The binder covers a surface made of an exposed strand edge, a neighbouring helix and several loops. This surface belongs to a dinitrogenase iron-molybdenum cofactor biosynthesis domain-containing protein from a Candidatus Bathyarchaeota archaeon. All structures and binding outcomes here are a model's predictions, not measurements.

Target sequence: MKECLRFLIPTYKPGGLNAKIFPHWKDAPIFTEVCFNENGIREFDTFELKSDTLIIEIVKKRKVKGAIALSLSIRAIELLNKKGVTVFTGKVKTVQDAVQKYLRKELYIVKLVKISQVEAE

Starting binder, 90 residues: DREEEREVRELYRELEREARREARRGRSASPEAHLIAMRLAEFAIEADGLKLRIEMDAESRRRVVEEARRIRADPELRREAVRAVAAMLD

Structure prediction before any mutation:
């Protein structure tokens, strides 16, 4: 496999492919980073990321392109989007489940849009 | 429609007020409650010239209205939703 897509996912400890998704982004005890392609997950790693600074460092250093979470604050979404990370949400239970649902296009993109663009009601 | 969107927005505002009164977060809410809370927030959150958008199909969006009505009618579902909203506020 020559390339794989890197996603960051908040999980309960100890992290990894079978780890349950932690319900919200900010207070995750550990993050699981997965690198995967259409055939599945190729590798993973875990990080304790207790600050926005550490999250940004990992995103930048490891070229993370996506994040999957159940819920996030507006600030977290803004931070991730600003760094080129696309945020996905959906009905996911474990890291492996989350990646499979992403590959099956069963997740939804979460983003911030300018109010002027959305005011057409 | 606009009436349904207002209904969802009003529920979220009620849940948000209840969540802010909570001195500490209770037990974590179910994954479903967290997902619903995010969807409800889409109808209500506008900050700093920005609005939260979740790209989902029209059928899924209509189900948000149904879920809001269930939350209004069921005290247990309401407590779960408040916990989920509380997590989002931090």
């Amino acid at each position: 496999m020559k390339e794989c897509l890197r996603f960051l996912i908040p999980t309960y400890k100890p992290g990894g492919l079978n780890a349950k998704i932690f319900p919200h982004w900010k207070d995750a005890p550990i993050f699981t980073e997965v690198c995967f392609n259409e055939n599945g997950i190729r590798e993973f790693d875990t990080f304790e990321l207790k600050s926005d600074t550490l999250i940004i460092e990992i995103v930048k250093k490891r070229k993370v392109k996506g994040a999957i979470a159940l819920s996030l604050s507006i600030r977290a979404i803004e931070l991730l989007n600003k760094k080129g990370v696309t945020v996905f949400t959906g009905k996911v239970k474990t890291v492996q489940d989350a990646v499979q649902k992403y590959l099956r296009k069963e997740l939804y993109i979460v983003k911030l849009v300018k109010i002027s663009q959305v005011e057409a009601e | 429609d606009r009436e349904e969107e207002r209904e969802v927005r009003e529920l979220y505002r009620e849940l948000e007020r209840e969540a802010r009164r909570e001195a500490r977060r209770g037990r974590s809410a179910s994954p479903e409650a967290h997902l619903i809370a995010m969807r409800l927030a889409e109808f209500a959150i506008e900050a700093d010239g920005l609005k939260l958008r979740i790209e989902m199909d029209a059928e899924s969006r209509r189900r948000v209205v149904e879920e809001a009505r269930r939350i209004r009618a069921d005290p247990e579902l309401r407590r779960e939703a408040v916990r989920a909203v509380a997590a989002m506020l931090d």

Binder residues 49 to 55 run alongside the target's strand, making backbone hydrogen bonds to Ile109, Lys111, Val113 and Ile115. The binder's second helix lies against the target loops bearing Pro23, Leu70 and Gly90, while binder Met56 and Ser60 meet target Tyr108. Each variant edits the running best, initially this starting binder.

## Variant 1: Leu52Trp

In the presence of Leu52Trp, predicted binding appears diminished. Leu52, on the binder's strand, packs against target Ile74 and Leu112, whereas tryptophan yields no reliable bound structure. Its large ring may not fit between the target's helix and strand. Leucine stays.

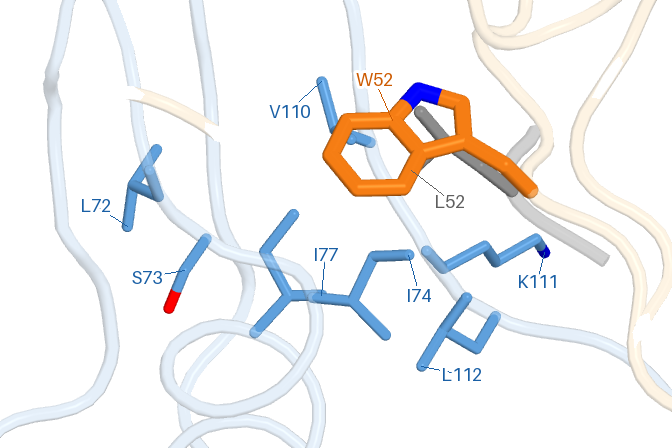
Leu52Trp near target Ile74, Ile77 and Leu112, with the old side chain gray, the new one orange and target residues blue. Only one of the repeated predictions is pictured each time, with dashes for its possible hydrogen bonds; the text counts only contacts that most of the models share.

## Variant 2: Leu50Gly

Per the model, binding after Leu50Gly moves downward. Binder Leu50 rests against target Lys114, and without it the model cannot place the binder with confidence. Glycine removes the side chain and favors strands poorly, either of which could loosen the pairing. The edit is dropped.

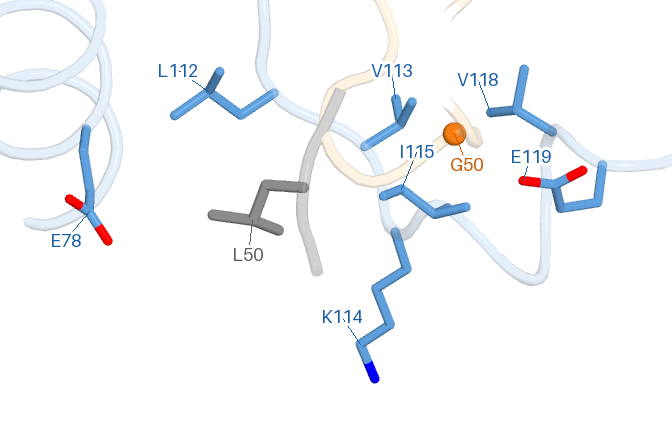
Leu50Gly, laid onto the earlier design's pose, near target Leu112, Lys114 and Ile115.

## Variant 3: Leu35Tyr

The model judges Leu35Tyr strongly beneficial. On the binder's second helix, tyrosine keeps leucine's contacts with target Leu70, Gly90 and Lys91 and adds Thr89, while binder Met38 gains target Leu72. A flat ring probably suits the backbone that glycine leaves exposed. This becomes the running best.

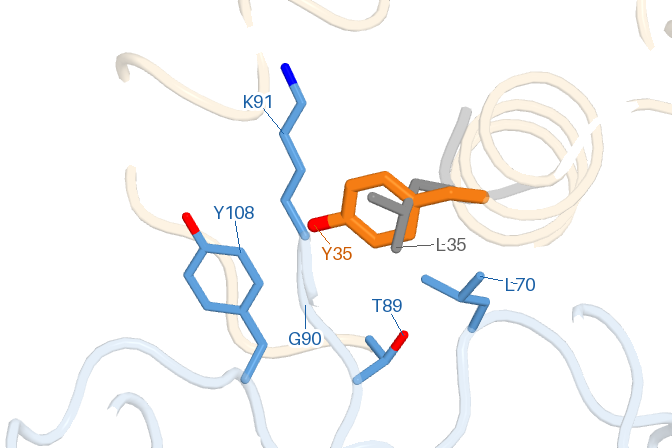
Leu35Tyr beside target Leu70, Thr89, Gly90 and Lys91.

## Variant 4: Tyr35Arg + Arg53Asp + Met56Pro

For Tyr35Arg + Arg53Asp + Met56Pro, predicted affinity is far lower than for the running best. No dependable pose emerges. The edits replace the ring on target Gly90, the strand residue bonded to target Lys111 and packed on Val113, and the methionine against target Tyr108. This variant cannot apportion the blame, and none is kept.

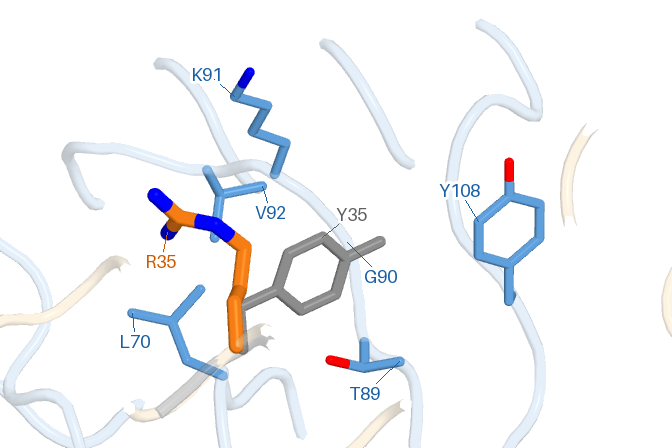
Tyr35Arg, laid onto the earlier design's pose, near target Leu70, Gly90 and Lys91.

## Variant 5: Met56Pro

What Met56Pro alone produces is much weaker predicted binding. Proline, in the loop after the binder's strand, still touches target Tyr108, but binder Ser60 trades its hydrogen bond to that tyrosine for simple packing. Binder Leu52 and Glu55 also lose packing on target Ile74 and Ile109, respectively. Proline's rigid backbone may distort the loop, so methionine stays.

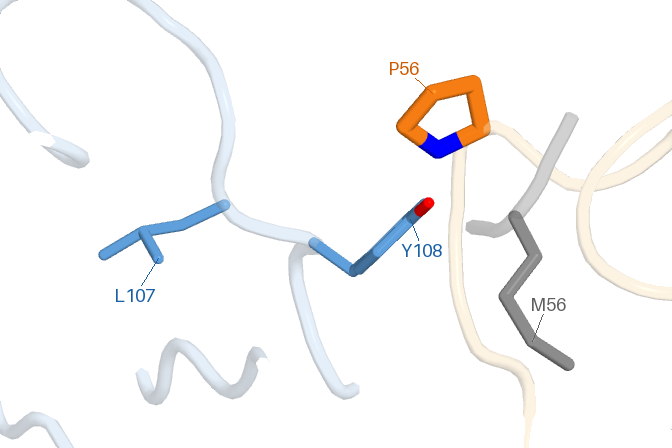
Met56Pro beside target Leu107 and Tyr108.

## Variant 6: Met56Ile

With Met56Ile, modelled binding appears greatly diminished. Methionine's contact with target Tyr108 gives way to an uncertain placement of the whole binder. Isoleucine is also hydrophobic, so this result and the proline one suggest that the loop needs a flexible, unbranched side chain. The edit is discarded.

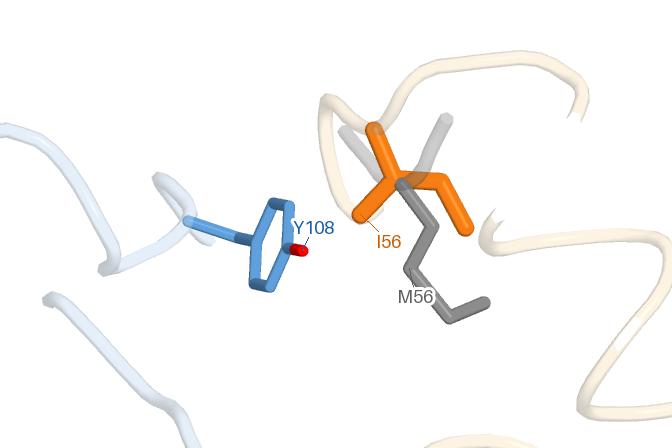
Met56Ile beside target Tyr108.

## Variant 7: Tyr35Phe

Predicted binding after Tyr35Phe moves neither up nor down appreciably. Phenylalanine retains target Leu70, Thr89, Gly90 and Lys91 and adds Tyr108. The ring, rather than the hydroxyl, therefore seems to explain the advantage over leucine. The running best keeps tyrosine.

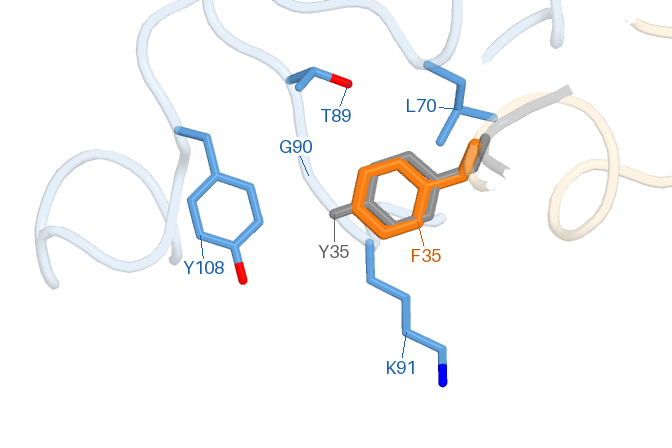
Tyr35Phe among target Leu70, Gly90, Lys91 and Tyr108.

## Variant 8: Pro31Gly + His34Ala + Met38Phe

The computed verdict on Pro31Gly + His34Ala + Met38Phe is beneficial. All lie in the binder's second helix. Position 31 only grazes target Pro23 and Leu70 before and after, while Ala34 keeps target Pro23 but gives up His24. Phe38 extends methionine's contacts with target Ser71 and Leu72 to Ile77, Thr89 and Val110, although binder Leu52 and Ile54 lose packing on target Ile74 and Val110, respectively.

Better filling of a largely hydrophobic patch is a plausible explanation, but no edit is tested alone. All three enter the running best.

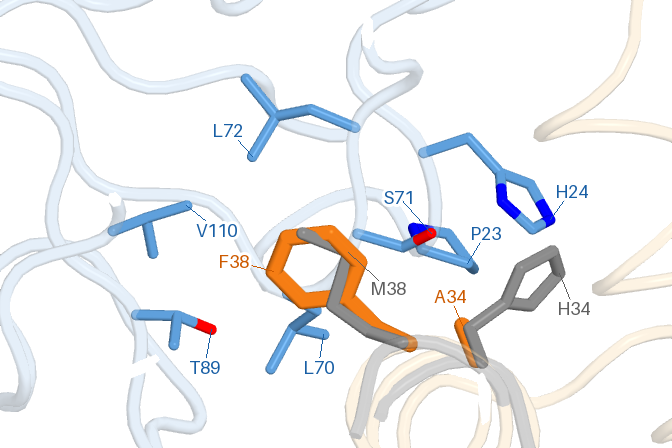
Met38Phe and His34Ala near target Pro23, His24, Ser71, Leu72 and Val110.

## Variant 9: Ser60Leu

Ser60Leu has far lower predicted affinity than the running best. Leucine, on the binder's third helix, packs against target Tyr108 but cannot make serine's hydrogen bond. Binder Ile54 shifts from that tyrosine to Val110, binder Met56 loses it too, and binder Glu55 stops packing on target Lys111. The extra bulk may displace these neighbours. Serine stays.

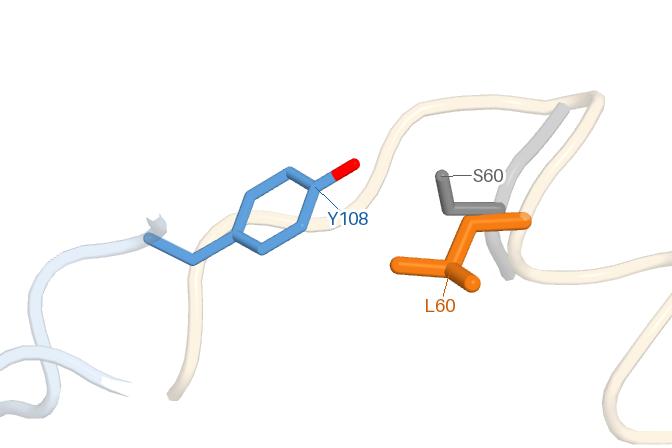
Ser60Leu beside target Tyr108.

## Variant 10: Leu50Ser + Met56Pro + Ser60Leu

Leu50Ser + Met56Pro + Ser60Leu produces much weaker binding in the model. No convincing complex forms to replace the old contacts with target Lys114 and Tyr108. Met56Pro and Ser60Leu each fare badly alone, so little can be inferred about serine at binder position 50. All are dropped.

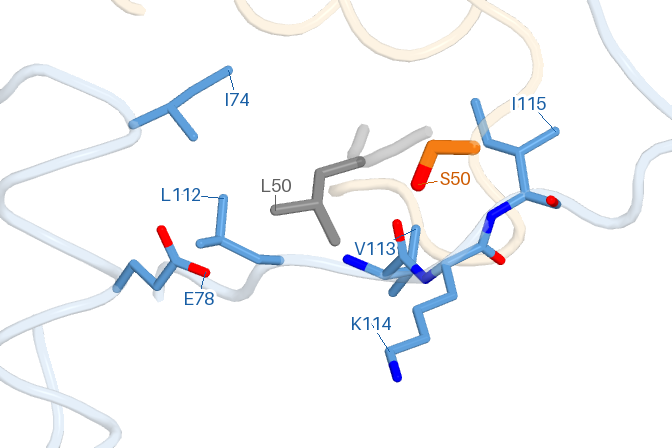
Leu50Ser, laid onto the earlier design's pose, near target Ile74, Leu112 and Lys114.

## Variant 11: Ile45Met

In the presence of Ile45Met, predicted binding appears enhanced. In the running best, Ile45, in the loop before the binder's strand, has no consistent target contact. Methionine reaches target Ile74, probably thanks to its longer, flexible chain. Binder Ala47 also gains Ile74, while binder Phe38 and Ile54 pick up target Leu70 and Val110, respectively. The edit is carried forward.

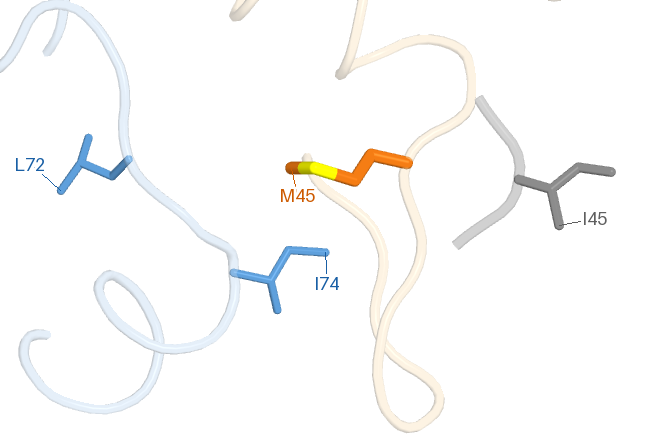
Ile45Met near target Leu72 and Ile74, with the old binder laid onto the new pose.

## Variant 12: Ser60Leu

Per the model, binding moves downward when Ser60Leu is made alongside Met45. Packing again replaces the hydrogen bond to target Tyr108, and binder Met56 again loses that residue. The repeat supports a preference for a small polar side chain, and serine remains.

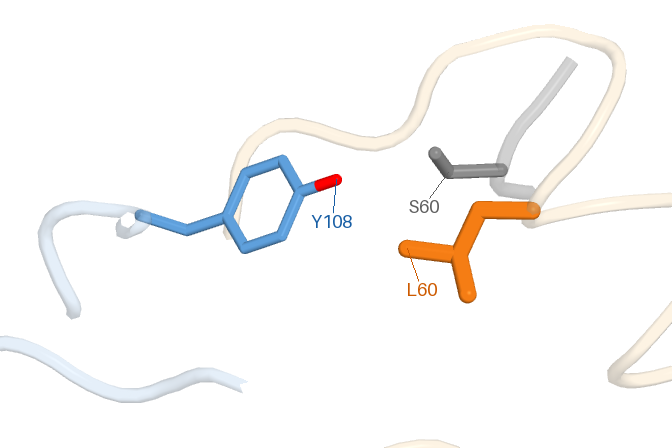
Ser60Leu against target Tyr108.

## Variant 13: Leu52Val

The model rates Leu52Val detrimental. Binder Leu52 now only brushes the target around Ile74 and Leu112. Valine packs on Ile74 and binder Ile54 gains target Thr89, but binder Phe38 loses target Leu70 and Ile54 loses target Val110. Since tryptophan also fares worse, leucine's size may help seat its neighbours. It is retained.

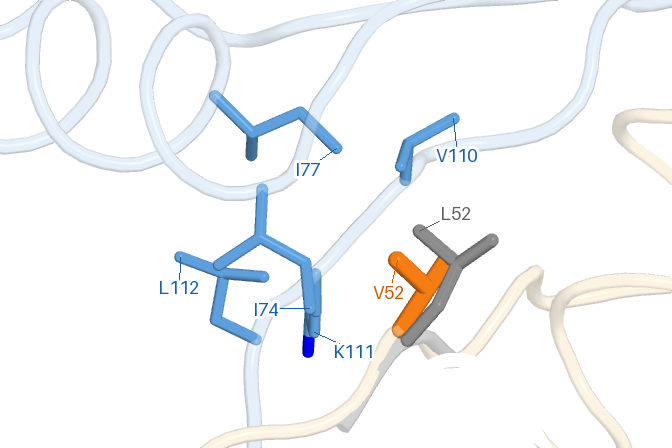
Leu52Val near target Ile74, Ile77, Val110 and Leu112.

## Variant 14: Ser28Ile

For Ser28Ile, predicted affinity is similar to that of the running best. Serine, in a binder loop, hardly reaches the target. Isoleucine packs on target Phe22 and Pro23, while binder Lys51 loses packing on target Val113. The added hydrophobic contact brings no clear gain, and the edit is not kept.

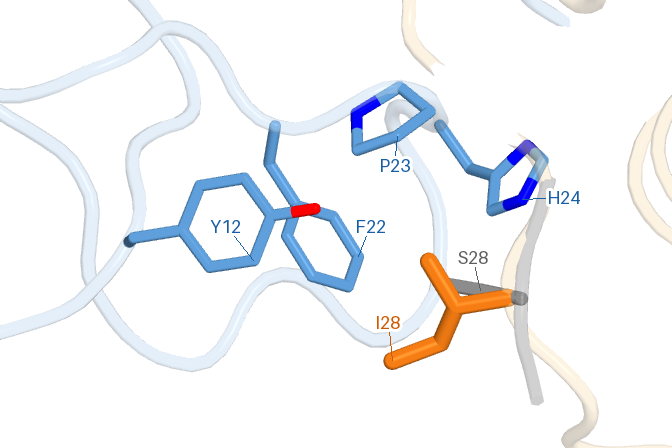
Ser28Ile near target Tyr12, Phe22, Pro23 and His24.

## Variant 15: Tyr35Phe

Tyr35Phe, now made alongside Phe38 and Met45, leaves predicted binding essentially unaltered. The ring keeps its contacts and again adds target Tyr108, while binder Lys51 stops packing on target Val113. The hydroxyl still seems dispensable, but with no improvement, tyrosine stays.

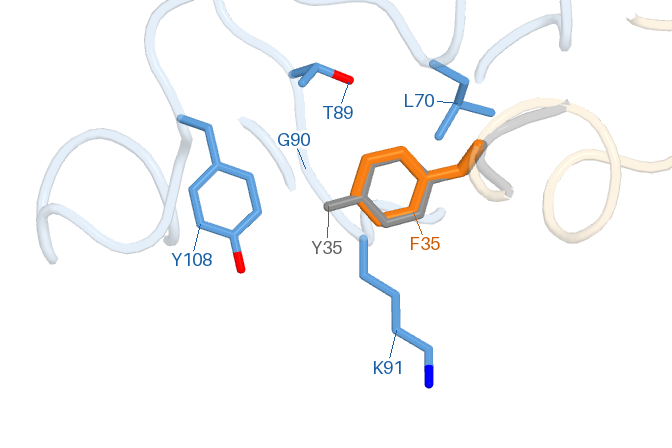
Tyr35Phe beside target Leu70, Thr89, Gly90 and Tyr108.

## Variant 16: Ala87Met

With Ala87Met, modelled binding appears unaffected. On the binder's last helix, methionine keeps alanine's contact with target His24 and adds Asp27. These polar partners probably offer a hydrophobic chain little reward. Alanine remains.

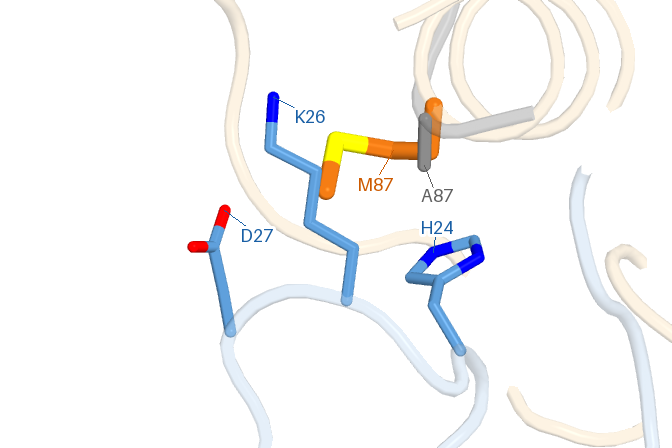
Ala87Met near target His24, Lys26 and Asp27.

## The overall best

Variant 11 is the overall best, carrying Pro31Gly + His34Ala + Leu35Tyr + Met38Phe + Ile45Met. It is predicted to bind far better than the starting binder, with a confidently modelled interface.

Final sequence: DREEEREVRELYRELEREARREARRGRSASGEAAYIAFRLAEFAMEADGLKLRIEMDAESRRRVVEEARRIRADPELRREAVRAVAAMLD

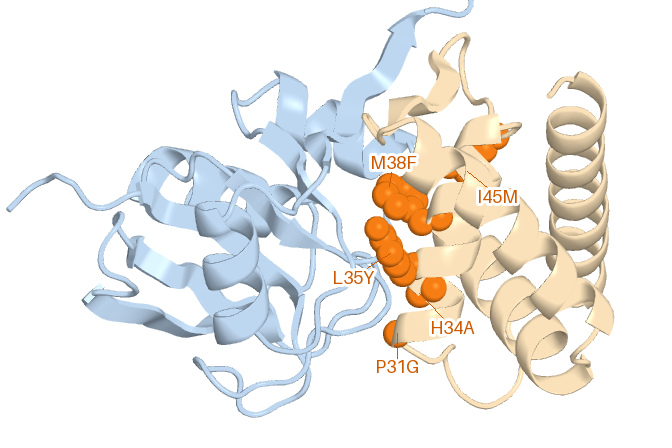
The final complex, with the target pale blue, the binder pale orange and side chains that differ from the start as orange spheres.

## What this target wants

The predictions favor a binder strand hydrogen-bonded along target Ile109 to Ile115, with a salt bridge from binder Glu55 to target Lys111. On that strand they prefer leucine to glycine at position 50, and leucine to both tryptophan and valine at 52.

Beside the strand, they favor an aromatic ring at binder position 35 over target Gly90, with tyrosine and phenylalanine serving about equally, and methionine at 45 reaching target Ile74. Phenylalanine at 38 covers the patch around target Leu72, Ile77 and Val110, though its support comes only in combination with Gly31 and Ala34.

At target Tyr108, the predictions favor flexible Met56 and hydrogen-bonding Ser60 on the binder, and argue against proline or isoleucine at 56 and leucine at 60. Extra hydrophobic bulk at binder positions 28 and 87 adds contacts without a clear predicted benefit.